Interviewer: The target is Cytidyltransferase-like domain-containing protein: MKLVYSYYVLDIVHKGHLLMMKNAKAIAGDDGKLIVGILTDEAVMEKKEKPILSFEERIELASAIKYVDVAVAQETYSPLPNVKRIKPDILMESTSHDEEAIEKAREYMDSINGKVVVLPYFPSQSSKEIKNSIKERS

The starting nanobody, numbered sequentially along its chain, is: EVQLVESGGGVVQPGGSLRLSCAASGFTISDYWMYWYRQAAGIERELIATISTRGRIVYVDSVKGRFTISRDNSENTMYLQMNSLRAEDTGLYYCARLSRRGNPKAYWGQGTLVTVSS

Structure prediction before any mutation:
């Protein structure tokens, strides 16, 4: 059984999130599992502003997405504590994530014979762009 | 200028084989993550396979065992060998390159069409 881990804030759900999850589930396959980590407010606030939606709302939304097999809390900005606990076969990363953090994750995943997959960002939407678009509607 | 040009698409019967090529110019292919995606009519592009700078390969489950990604650094070309083709493999096949410095966008080719029909 192949385990795939990916992680998100999921404050405003958009097509980019769904495409990443769809691709992650496609790697896991029908007999594998996609585990999705949802950053807690504290985890997000290590680097960013507090999310608009509560953590409970965000993890409940993640659990409702058809590609997601299991939604779990990610209590730190870094995925590494969860990755060390879960020991997935594949860690999904995004081009929007810090390159040095991706390299640290790759080093750990190599040590457990896992793999990191970095996917390009699809440019059609982001939470920031959606929030800015809402502000421009006045 | 970065360019990616896909070729090798065509019409093939179920169970057949095709070999796609992605010729790269303006960069060295082994310095970047490289990807194959496909797009069926009315659907978003979906991941098929990726090869990392270190040569690590990942396939989506639906093509594992049937498709093989490879690269030839001397020709600056990536390949997708597609065997045991099925009707659901029909679509426009793109290669893509990841930006090197955390730029969220990727570079895409124009695509090559694969049609699997009897």
């Amino acid at each position: 059984m192949k385990l795939v881990y990916s992680y998100y804030v999921l404050d405003i759900v958009h097509k980019g999130h769904l495409l990443m999850m769809k691709n992650a589930k496609a790697i896991a396959g029908d007999d594998g599992k996609l585990i999705v980590g949802i950053l807690t407010d504290e985890a997000v606030m290590e680097k960013k502003e507090k999310p608009i939606l509560s953590f409970e709302e965000r993890i409940e939304l993640a659990s409702a997405i058809k590609y997601v097999d299991v939604a779990v809390a990610q209590e730190t900005y870094s995925p590494l504590p969860n990755v060390k606990r879960i020991k997935p076969d594949i860690l999904m990363e995004s081009t929007s994530h810090d390159e040095e953090a991706i390299e640290k994750a790759r080093e750990y995943m190599d040590s457990i014979n896992g793999k990191v997959v970095v996917l390009p960002y699809f440019p059609s939407q982001s939470s920031k762009e959606i929030k800015n678009s809402i502000k421009e509607r006045s | 200028e970065v360019q990616l040009v896909e070729s090798g698409g065509g019409v093939v019967q179920p169970g057949g084989s095709l070999r796609l090529s992605c010729a790269a110019s303006g960069f060295t292919i082994s310095d970047y993550w490289m990807y194959w995606y496909r797009q069926a009519a009315g659907i978003e592009r979906e991941l098929i396979a990726t090869i990392s700078t270190r040569g690590r390969i990942v396939y989506v489950d639906s093509v594992k065992g049937r498709f093989t990604i490879s690269r030839d650094n001397s020709e600056n070309t990536m390949y997708l060998q597609m065997n045991s083709l099925r009707a659901e493999d029909t679509g426009l096949y793109y290669c893509a390159r990841l930006s090197r410095r955390g730029n969220p966008k990727a570079y895409w080719g124009q695509g090559t069409l694969v049609t699997v029909s009897s």

Designer: All structures and binding outcomes here are computational estimates, and none has been measured.

Interviewer: What does the binder substitution R56S, in CDR2, do?

Designer: It ranks better and becomes the current lead. Arginine forms a salt bridge with target D110, whereas serine only grazes target K115. These contacts don't explain why giving up a salt bridge helps.

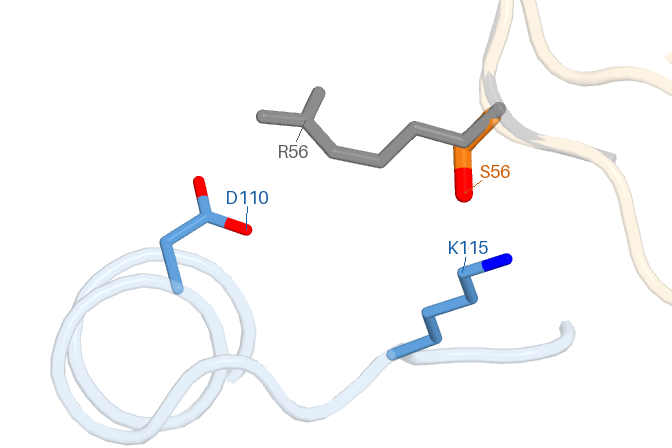
R56S near target D110 and K115, with the old side chain gray, the new one orange and target residues blue. Only one of the repeated predictions is pictured each time, with dashes for its possible hydrogen bonds; the description keeps to bonds found in a majority of the models.

Interviewer: How about V58I, also in CDR2?

Designer: It ranks far worse than the current lead, so valine stays. Valine nestles against target I27, I90, K115 and V117, a largely hydrophobic patch. Isoleucine loses the I90 contact despite being larger, which suggests that its extra carbon spoils a close fit.

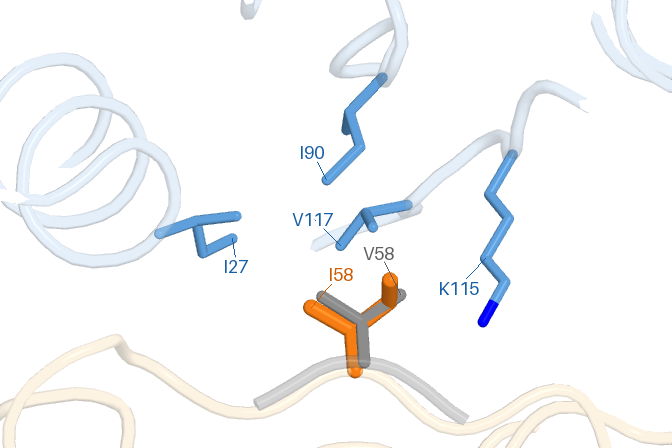
V58I with target I27, I90, K115 and V117.

Interviewer: What happens with L98G in CDR3?

Designer: It is predicted to be harmless, but isn't carried forward. Leucine rests against target P120, while glycine makes no lasting contact, and binder R54 also loses its salt bridge to target D110. Neither interaction seems essential here.

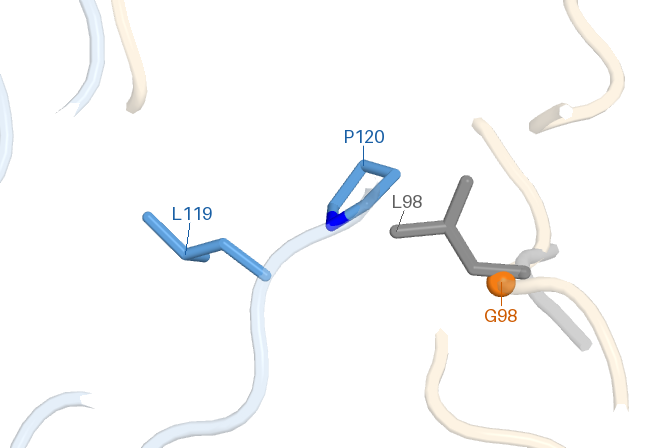
L98G beside target L119 and P120.

Interviewer: And R54Y, back in CDR2?

Designer: The ranking hardly moves, and arginine stays. It forms salt bridges with target E103 and D110, but also lies against the positively charged target R106. Tyrosine keeps only the packing with R106. Relief from repulsion may offset the lost attraction.

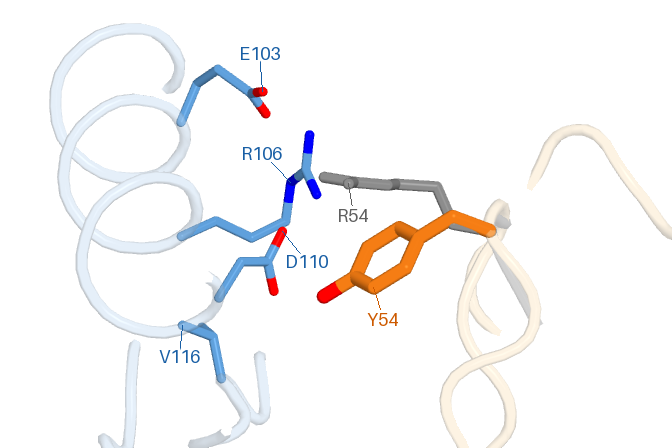
R54Y among target E103, R106, D110 and V116.

Interviewer: How does I57T fare in the same loop?

Designer: This step is predicted to be harmful and is dropped. Both residues hydrogen-bond to target K115 through their backbone, so the contacts don't account for the difference. The smaller, more polar threonine might support the binder's own loop less well.

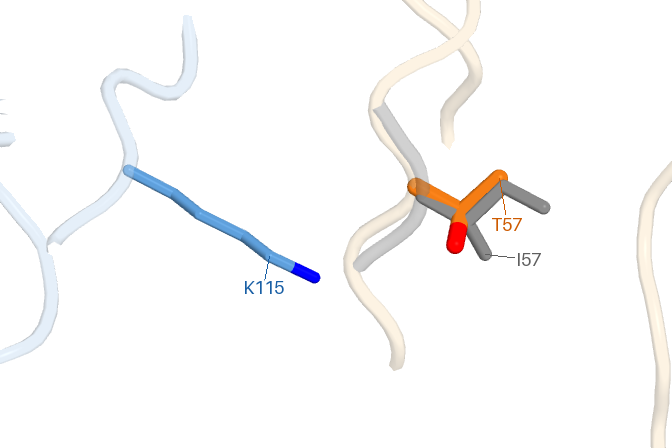
I57T next to target K115.

Interviewer: What about Y35F in CDR1?

Designer: It ranks worse, so the current lead keeps tyrosine. Tyrosine hydrogen-bonds to the backbone of target V118 and lies against V118 and L119 on that strand. Phenylalanine, lacking the hydroxyl, loses the bond and sits against target L119 and P120. A ring this large may need the polar anchor to sit well here.

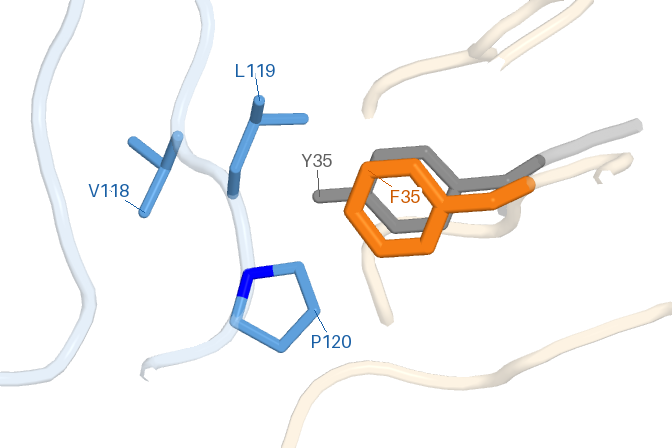
Y35F with target V118, L119 and P120.

Interviewer: What comes of S99E in CDR3?

Designer: It ranks about level with the current lead and isn't adopted. Serine only brushes target T95, and glutamate finds no steady partner for its charge. Binder P104 also loses its packing against target Y121, at no apparent cost.

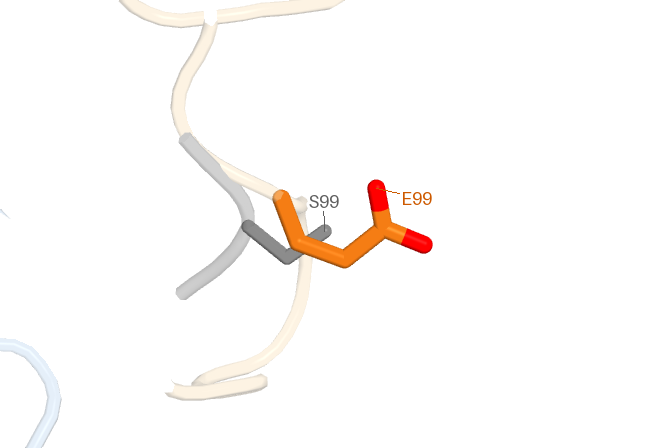
S99E, with no target residue close enough to draw.

Interviewer: Returning to CDR2, what does V58A do?

Designer: It is predicted to be very harmful, and valine again stays. Where valine meets target I27, I90, K115 and V117, alanine scarcely reaches V117. The salt bridge from binder R54 to target E103 disappears too. Taken with the isoleucine result, this suggests a site that is selective about size and shape as well as hydrophobicity.

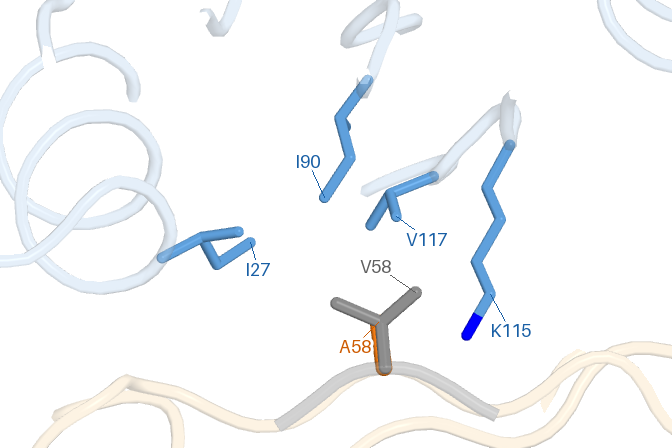
V58A with target I27, I90, K115 and V117.

Interviewer: And R100K in CDR3?

Designer: That substitution is predicted to be harmless, though the current lead stays as it is. Arginine has only a glancing contact with target E99, and lysine keeps the positive charge without any consistent contact. There seems to be little to lose.

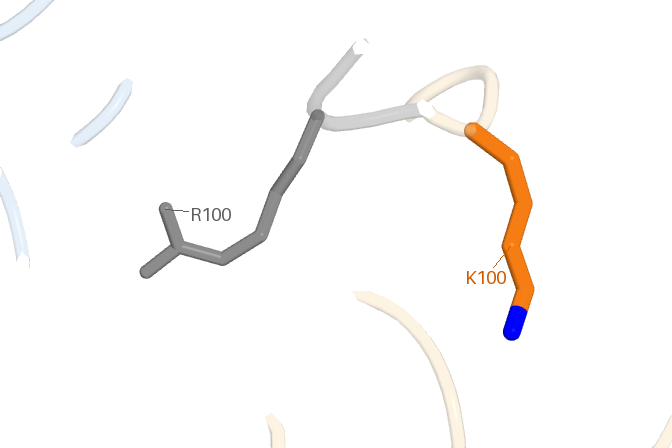
R100K, with the old binder laid onto the new pose and no target residue near enough to draw.

Interviewer: How does Y35L in CDR1 compare?

Designer: It ranks about the same, and tyrosine is retained. Leucine loses the hydrogen bond to target V118 and only skims V118 and L119. Meanwhile, binder W33 gains packing against target R106 and V116, and binder R101 gains a backbone hydrogen bond to target E99. Those gains may compensate, so tyrosine's bond appears dispensable with leucine even though phenylalanine ranks worse.

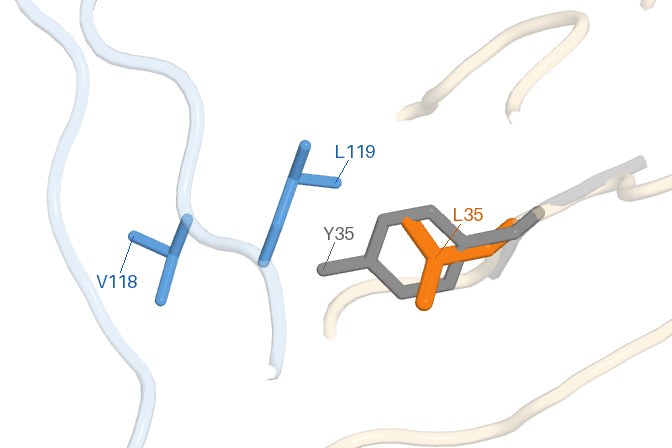
Y35L beside target V118 and L119.

Interviewer: What is the effect of T53D in CDR2?

Designer: It is predicted to be helpful and joins R56S in the current lead. Threonine has no stable contact with the target, whereas aspartate forms a salt bridge with R106 on a target helix. Binder W33 also gains packing against that arginine. The negative charge plausibly suits a spot where target R106 lies close to the positive binder R54.

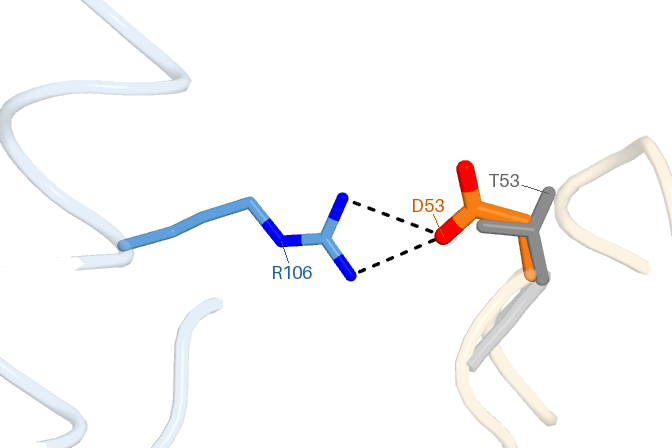
T53D with target R106.

Interviewer: What about S56E, nearby in CDR2?

Designer: It ranks much like the current lead, so serine stays. In place of serine's light touch on target K115, glutamate forms a salt bridge with target R106 but approaches the negative target D110. Binder R54 also loses its bridge to target E103. The gains and losses may cancel.

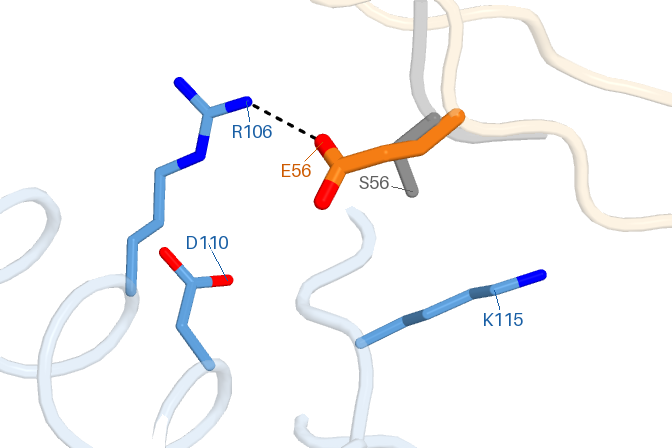
S56E among target R106, D110 and K115.

Interviewer: How does R100T in CDR3 turn out?

Designer: This step is predicted to be harmless, but isn't kept. In the current lead, binder R100 sits near the like charge of target R106. Threonine removes that pairing and makes no firm contact itself, while binder P104 gains packing against target P123. Together these changes seem to matter little.

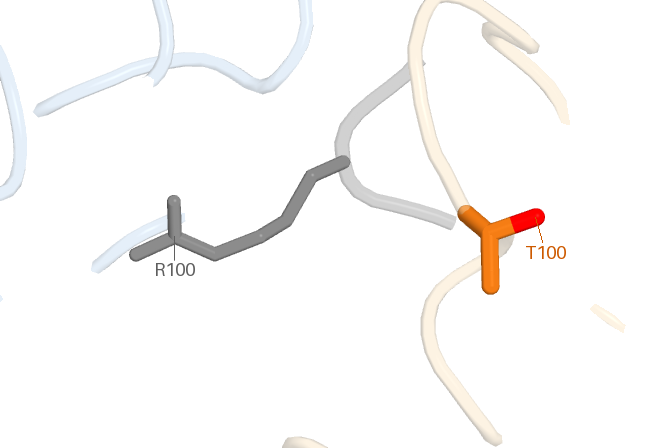
R100T, with the old binder overlaid on the new pose and no target residue within drawing range.

Interviewer: And Y35R in CDR1?

Designer: It ranks far worse and is discarded. Tyrosine has its hydrogen bond to target V118 and its packing on V118 and L119, but the arginine variant cannot be placed reliably on the target, so there are no new contacts to interpret. A long, charged side chain may be hard to bury against this hydrophobic strand.

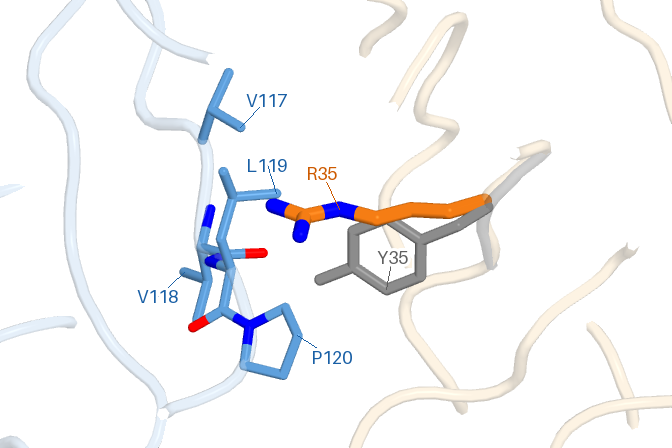
Y35R laid onto the earlier design's pose, with target V117, V118, L119 and P120.

Interviewer: What does N103R do in CDR3?

Designer: The ranking is essentially unchanged, and asparagine remains. It has no persistent target contact, and arginine merely brushes target T95, with no salt bridge for its added charge.

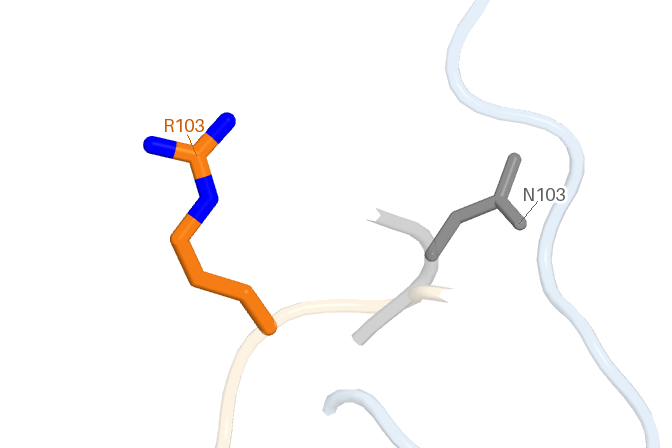
N103R, with the old binder superimposed on the new pose and no target residue close enough to show.

Interviewer: Which design ranks best overall?

Designer: The one carrying R56S and T53D. It ranks far better than the start, and its interface is predicted with confidence. Its sequence is: EVQLVESGGGVVQPGGSLRLSCAASGFTISDYWMYWYRQAAGIERELIATISDRGSIVYVDSVKGRFTISRDNSENTMYLQMNSLRAEDTGLYYCARLSRRGNPKAYWGQGTLVTVSS

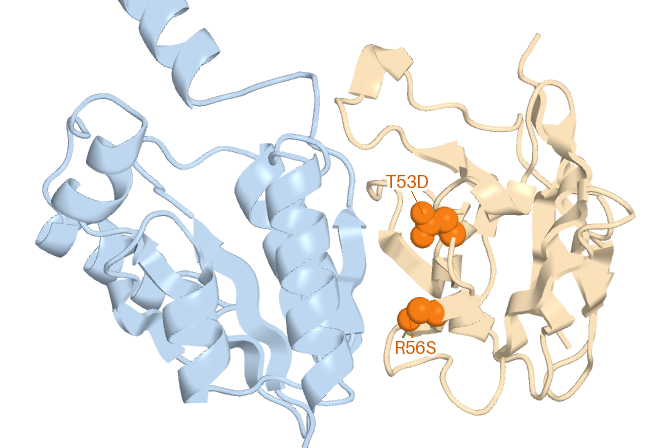
The whole final complex, with the target pale blue, the binder pale orange and the side chains changed by R56S and T53D as orange spheres.

Interviewer: So what does this target want from a binder?

Designer: The predictions favor close hydrophobic packing on the target's V116 to L119 strand and nearby I27, supplied by binder W33, Y35, L47, T50 and V58. Binder position 58 favors valine, with both isoleucine and alanine ranking far worse. Position 35 takes tyrosine or leucine, while phenylalanine and especially arginine are best avoided. At 57, isoleucine is preferred to threonine.

Beside the target helix bearing E103, R106 and D110, the predictions favor aspartate at binder position 53, and serine over arginine at 56, where glutamate is also tolerated. The binder framework adds a salt bridge from E44 to target K15 and a backbone hydrogen bond from D61 to target A26, though no step tests these, or binder W33, L47 and T50. The CDR3 substitutions at 98, 99, 100 and 103 make little difference, so the clearest preferences lie in shape and charge at binder position 35 and in CDR2.